Mutating a minibinder against 4-carboxymuconolactone decarboxylase

The binder covers a mostly helical surface of 4-carboxymuconolactone decarboxylase from Pseudomonadota, where hydrophobic side chains lie alongside a short loop and several basic residues.

Target sequence: MTAWAWGFGWSDDAIDVTTRSLMNLAMIGALGQMHEWKIHCRAAMNANGVTKEQVRAAIHVVAIYCGVPRALECFRVAQEVMAEQAAN

The 68-residue minibinder meets this surface with two helices and starts as: SEEDELLAQLAEANVEHFAVRAALNATEPGDGDYDDLVERYFELQARLLDIFDRLWDVVEAAREAANQ

Here is the predicted structure of the unmutated complex.
């Protein structure tokens, strides 16, 4: 029996959903996939316990390692998501 | 505007950070420049964080004022 059949605990329990969402925002931001990034930003804040301050921190990581222009794309999308929530 | 000034500061810090990253990656522990480059590397990252956090505050404050 291999790790796939056993695989219920380690990947999920080792990194909680909030941390996994932050990792996803950094990775998707690095890839420049802004349509997916927007979907994940909404899910991170609405469902996965990610705070606005944590979104800012994830974008900072993108700025350091992927460059400021890529981080500004994420920043603009984050502002759109936050504006949607304020309008509701 | 304050937003434009912060964007210009981000662009400047980004260029300097890229140059320091390249220089650091070309050195080894024990080279004469290494410790200074490591210090500058983290200093520029702290500077990028500070400028970006101020940009967030400026943009959010402007949005909140527009909604009043």
């Amino acid at each position: 029996m291999t790790a796939w059949a056993w695989g219920f605990g380690w990947s999920d329990d080792a990194i909680d959903v909030t941390t996994r969402s932050l990792m996803n925002l950094a990775m998707i931001g690095a890839l420049g996939q802004m349509h997916e990034w927007k979907i994940h930003c909404r899910a991170a804040m609405n469902a996965n316990g990610v705070t606005k301050e944590q979104v800012r921190a994830a974008i900072h990581v993108v700025a350091i390692y992927c460059g400021v222009p890529r981080a500004l794309e994420c920043f603009r999308v984050a502002q759109e998501v936050m504006a949607e929530q304020a309008a509701n | 505007s304050e937003e434009d000034e912060l964007l210009a500061q981000l662009a400047e810090a980004n260029v300097e950070h890229f140059a320091v990253r390249a220089a650091l990656n070309a050195t080894e522990p024990g080279d004469g420049d290494y410790d200074d480059l490591v210090e500058r590397y983290f200093e520029l990252q702290a500077r990028l964080l500070d400028i970006f956090d101020r940009l967030w505050d400026v943009v959010e404050a402007a949005r909140e004022a527009a909604n009043q």

All structures and changes in binding described here come from computation, not experiment. Each variant is made from the working design, the best one so far.

In which direction, if any, does binding move with A8V and E16V? Upward: predicted binding improves. Neither position on the binder's first helix touches the target steadily, before or after, so the effect is presumably indirect. Binder Leu48 gains contact with target Val68 and binder Asp53 hydrogen-bonds to target His60, while binder Phe52 leaves target Ala63, Ala71 and Leu72. Both mutations are kept.

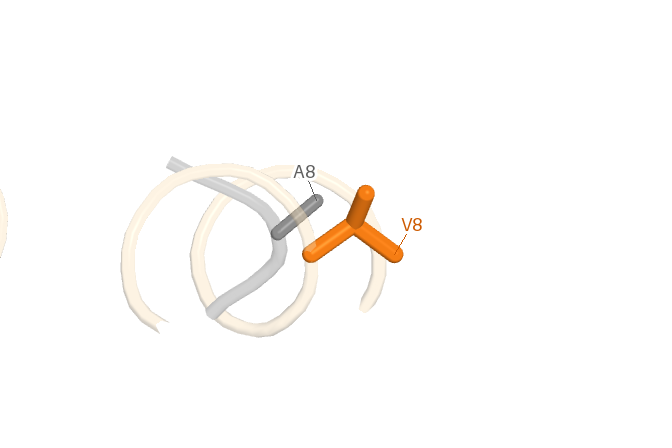
A8V, with the old side chain gray and the new one orange; target residues, blue in other close-ups, are too distant to appear. Only one of the repeated predictions is pictured each time, with dashes for its possible hydrogen bonds; the text counts only contacts that most of the models share.

What do Q45K and L49A mean for predicted target engagement? Probably weaker engagement, so the pair is dropped. Binder Lys45 still meets target Ile64 and adds a hydrogen bond to target Tyr65. However, binder Leu49 rests against target His60 and Ile64, whereas alanine only grazes His60. Binder Leu48 also loses target Val68. The lost packing may outweigh the new bond.

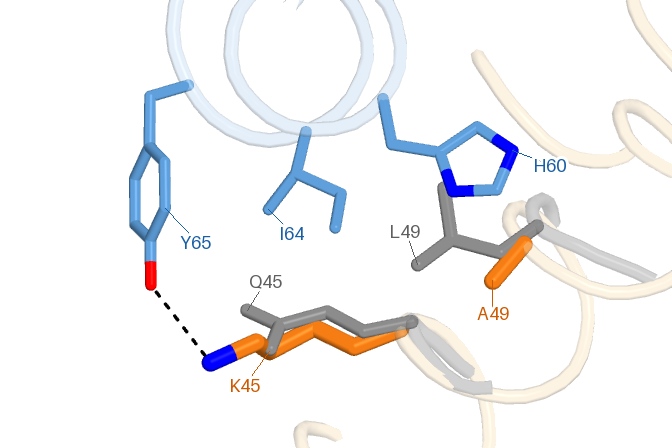
Q45K and L49A beside target His60, Ile64 and Tyr65.

Would the D53L variant bind better or worse than the working design? Far worse, by prediction, with no reliable bound arrangement. Binder Asp53 forms a salt bridge with target Arg56 and a hydrogen bond with target His60. Leucine is similar in size but can make neither, which probably explains the loss.

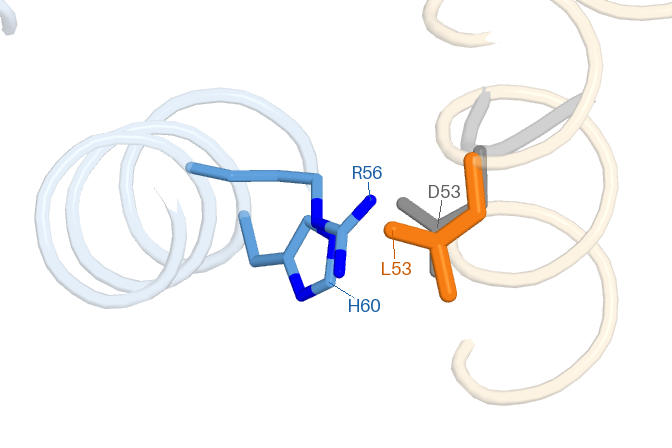
D53L laid onto the earlier design's pose, with target Arg56 and His60.

Is the variant with Q45W and W56F worth synthesizing, judging by its predicted binding? No, it is expected to bind far worse, and its placement is uncertain. Binder Trp56 spans target Arg56, Ile59, Phe75 and Met82, a surface phenylalanine may cover less fully. Tryptophan replacing binder Gln45 could also crowd target Ile64. Either mutation may be responsible.

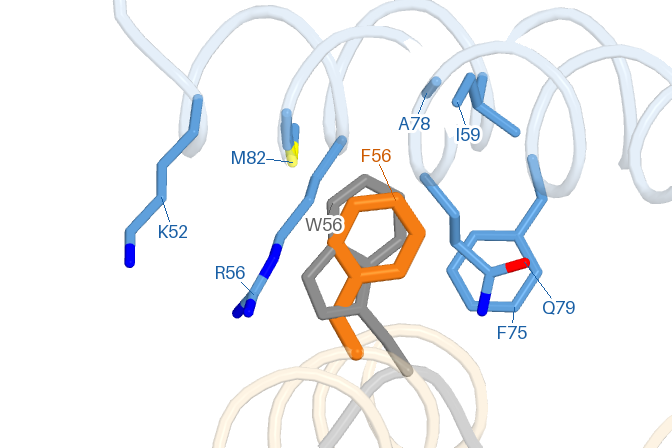
W56F among target residues including Arg56, Ile59, Phe75 and Met82.

Would you expect F18M and L49F to loosen the binder's hold? Yes, the modelled hold loosens greatly, leaving no dependable pose. In the working design, binder Phe18 lies against target Gly67, and binder Leu49 against target His60 and Ile64. A rigid ring may fit the leucine's space poorly, though the methionine could also contribute.

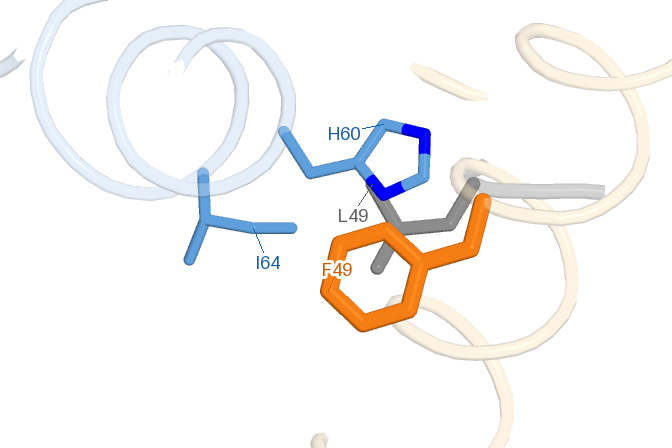
L49F beside target His60 and Ile64.

Is the binder improved by H17Y, L48A, L49N and V59A? It appears not; predicted binding worsens sharply, and no convincing complex emerges. The alanines shorten side chains that reach target Val68 (from binder Leu48) and target Phe75 and Gln79 (from binder Val59). The other mutations alter contacts with target Ile64. Lost hydrophobic coverage is a plausible shared cause.

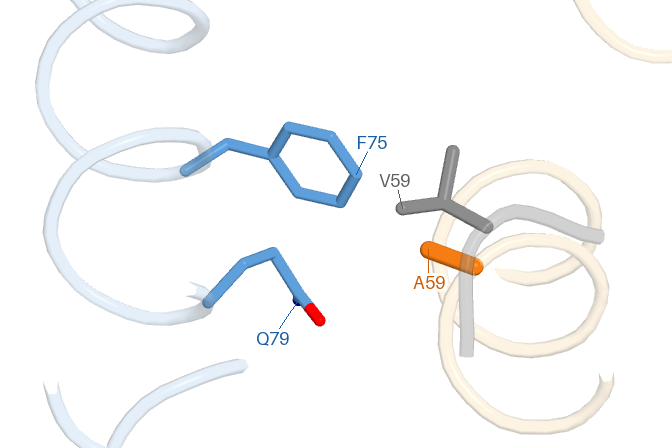
V59A beside target Phe75 and Gln79.

Which way, if any, does binding shift with H17I, D53Q, W56F and V59N? Steeply downward in the prediction, with no trustworthy pose. Glutamine removes the charge facing target Arg56, phenylalanine shrinks the ring over target Ile59, asparagine brings polarity to target Phe75, and isoleucine changes the shape against target Ile64. Their effects cannot be separated.

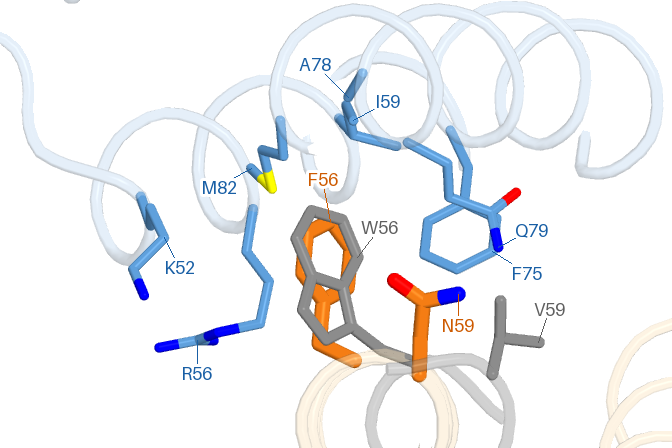
W56F and V59N near target Arg56, Ile59, Phe75, Gln79 and Met82.

What consequence do you predict for engagement from V8A, N14D, V16Q and L37I? Probably no change, so the working design stays. Like the asparagine it replaces, binder Asp14 touches target Val68 and hydrogen-bonds to its backbone. The other mutated positions make no steady target contact. Binder Phe52 trades target His60 for Ala63, Ala71 and Leu72 without evident benefit.

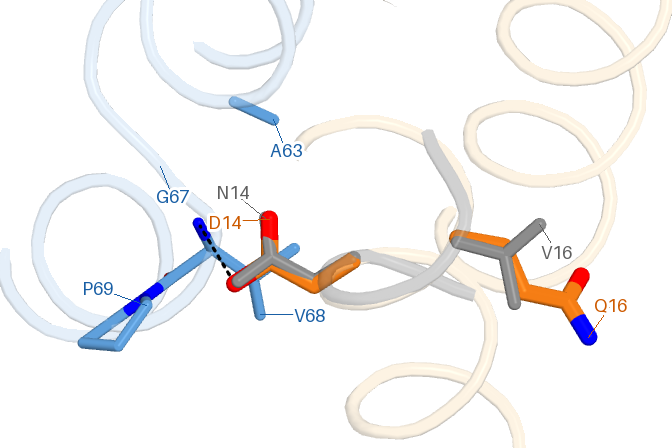
N14D and V16Q, with target Ala63, Gly67, Val68 and Pro69.

Would a variant with N14Y, F18L, L49H and F52Q bind better or worse than the working design? Much worse, according to the computation, which cannot place it reliably. Binder Phe52 normally sits among target Arg56, Ile59, His60 and Phe75, and glutamine gives up its broad nonpolar face. The other mutations could disturb contacts with target Val68, Gly67 and Ile64, so the cause remains open.

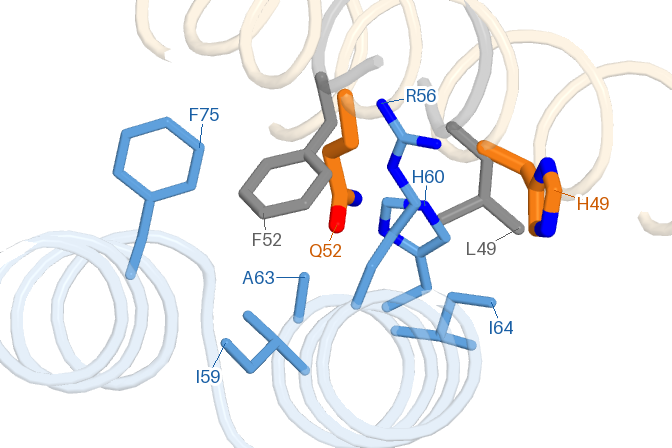
F52Q and L49H near target Arg56, Ile59, His60, Ile64 and Phe75.

Is N14D alone worth making if the goal is a gain in predicted affinity? Probably not; predicted binding looks unchanged, and the mutation is set aside. Aspartate keeps the contact and backbone hydrogen bond with target Val68, plausibly because it shares asparagine's size and ability to accept hydrogen bonds. Binder Arg21 loses its bond to the backbone of target Tyr65 at no apparent cost.

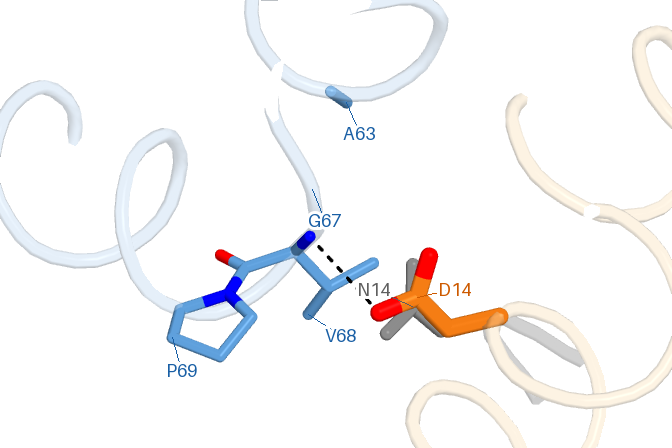
N14D beside target Ala63, Gly67, Val68 and Pro69.

Should L7F, N14L, Q45M and L55E be expected to loosen the hold? Yes, the predicted hold is far looser, and the bound position is unresolved. Glutamate replacing binder Leu55 puts charge against target Phe75, while leucine cannot reproduce binder Asn14's hydrogen bond to target Val68. Either could hurt, as could the altered side chains facing target Leu72 and Ile64.

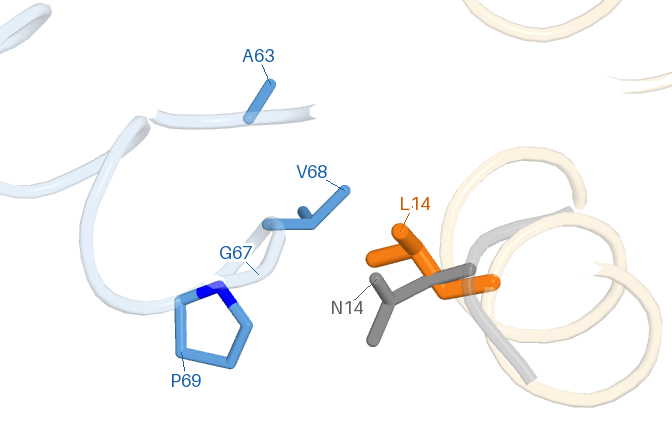
N14L laid onto the earlier design's pose, with target Ala63, Gly67, Val68 and Pro69.

Does L49Y improve the binder? It appears not; computed binding falls steeply, with no credible pose. This mutation isolates binder position 49, where leucine fits against target His60 and Ile64. Tyrosine is probably too bulky or rigid there, consistent with the earlier variants carrying phenylalanine or histidine.

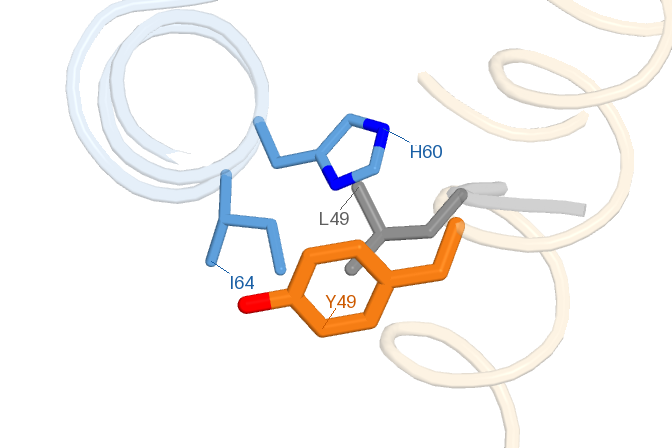
L49Y beside target His60 and Ile64.

In which direction, if any, does Q45K alone move binding? Upward: predicted binding improves, and the mutation is kept. Binder Lys45 touches target Ile64 as glutamine does, so the gain may arise nearby. Binder His17 adds a hydrogen bond to that residue's backbone, and binder Phe18 reaches target Ile64 and Tyr65, although binder Arg21 loses its bonds to their backbones. This implicates L49A in the earlier pairing with Q45K.

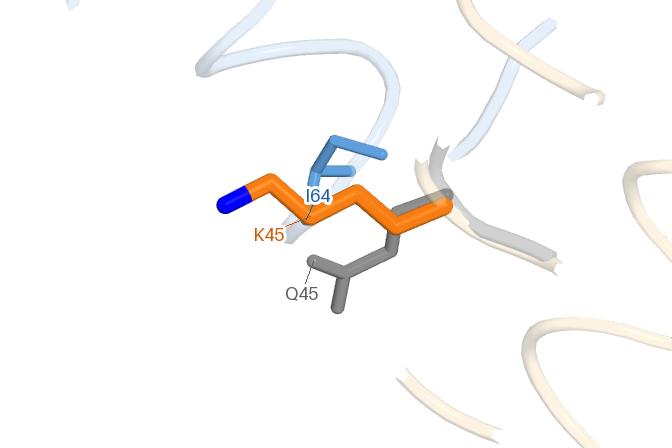
Q45K beside target Ile64.

What does F18Q do to target engagement? It is predicted to weaken it greatly. Binder Phe18 covers target Ile64, Tyr65 and Gly67, whereas glutamine only brushes target Ala63 and Ile64. Binder Asn14 and His17 also lose their hydrogen bonds to the target backbone. Binder Arg21 gains contacts with target Ile64 and Tyr65, apparently too little to compensate.

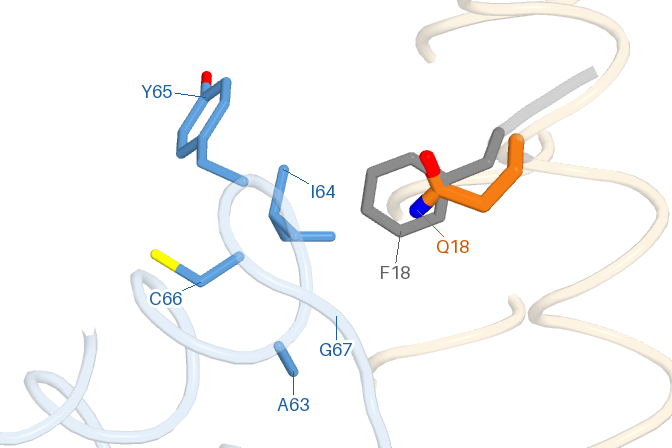
F18Q near target Ala63, Ile64, Tyr65 and Gly67.

Would N14D, H17F, F18R and R21H together bind better or worse than the working design? Better, by prediction, and all four are carried forward. Binder Asp14 preserves the interactions with target Val68. Binder Phe17 stays against target Ile64 without histidine's hydrogen bond, and binder His21 settles on target Tyr65, which arginine only skims. Binder Arg18 gives up phenylalanine's packing and lightly touches target Cys66 and Gly67. The new rings may compensate, but no single mutation can be credited.

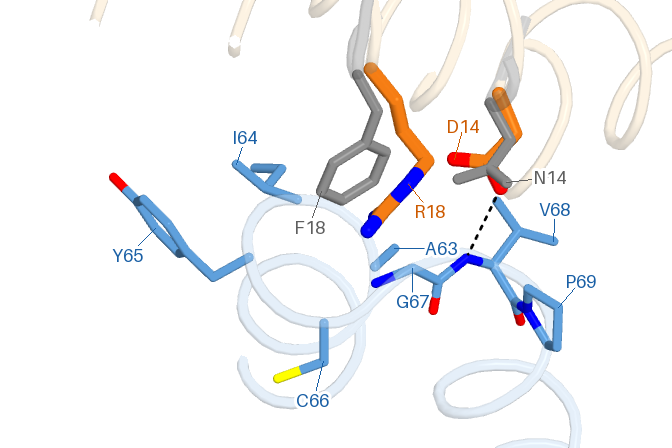
F18R and N14D along target residues Ala63 to Pro69.

Is the F42E variant worth synthesizing, going by its computed affinity? Yes, likely so: predicted binding improves, and the mutation is kept. Neither phenylalanine nor glutamate at this position on the binder's second helix contacts the target steadily, so the contacts do not explain the gain.

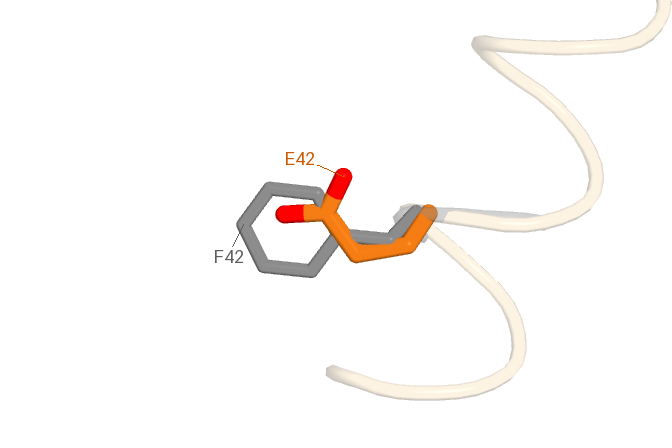
F42E, with no target residue near enough to draw.

Would you expect F52H and L55V to loosen the binder's hold? Yes, the modelled hold loosens greatly. Binder Phe52 nestles among target Arg56, Ile59, His60 and Phe75, but histidine makes only glancing contact with target His60, Ala63, Ala71 and Leu72. Binder Asp53 and Trp56 lose packing against target Arg56 and Ile59, respectively. Binder Val55 retains leucine's contact with target Phe75, suggesting, without proving, that the smaller, more polar ring matters more.

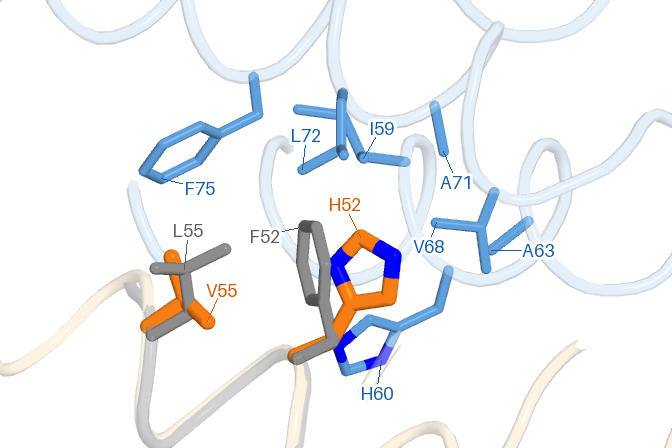
F52H and L55V near target Ile59, His60, Ala63, Leu72 and Phe75.

The best design overall carries A8V, N14D, E16V, H17F, F18R, R21H, F42E and Q45K. It has a confidently modelled interface and is predicted to bind far better than the starting design.

Final sequence: SEEDELLVQLAEADVVFRAVHAALNATEPGDGDYDDLVERYEELKARLLDIFDRLWDVVEAAREAANQ

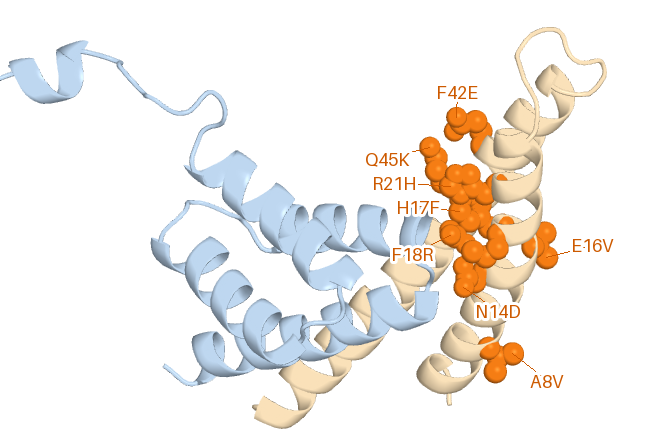
The final complex, with the target pale blue, the binder pale orange and the side chains that differ from the start as orange spheres.

The predictions favor a hydrophobic core on the binder's second helix: large aromatics, Phe52 and Trp56, over target Ile59 and Phe75, flanked by aliphatic Leu48, Leu55 and Val59. Mutations at these positions come only in combinations, so their individual importance is uncertain. The case is more direct for binder Leu49 against target His60 and Ile64, and binder Asp53 against target Arg56 and His60. Binder Asp57 and Glu60 extend this charge pairing to target Arg56 and Lys52.

On the first helix, the predictions favor asparagine or aspartate at binder position 14, bonded to the backbone of target Val68, and rings against target Ile64 and Tyr65. Binder Phe18 can supply that coverage, as can binder Phe17 and His21 together with Arg18, which in the final model hydrogen-bonds to the backbone of target Ala63 and Ile64. They disfavor replacing binder Asp53 with a neutral residue, making binder position 49 small, polar or aromatic, putting glutamine alone at position 18, and shrinking the hydrophobic core or making it more polar.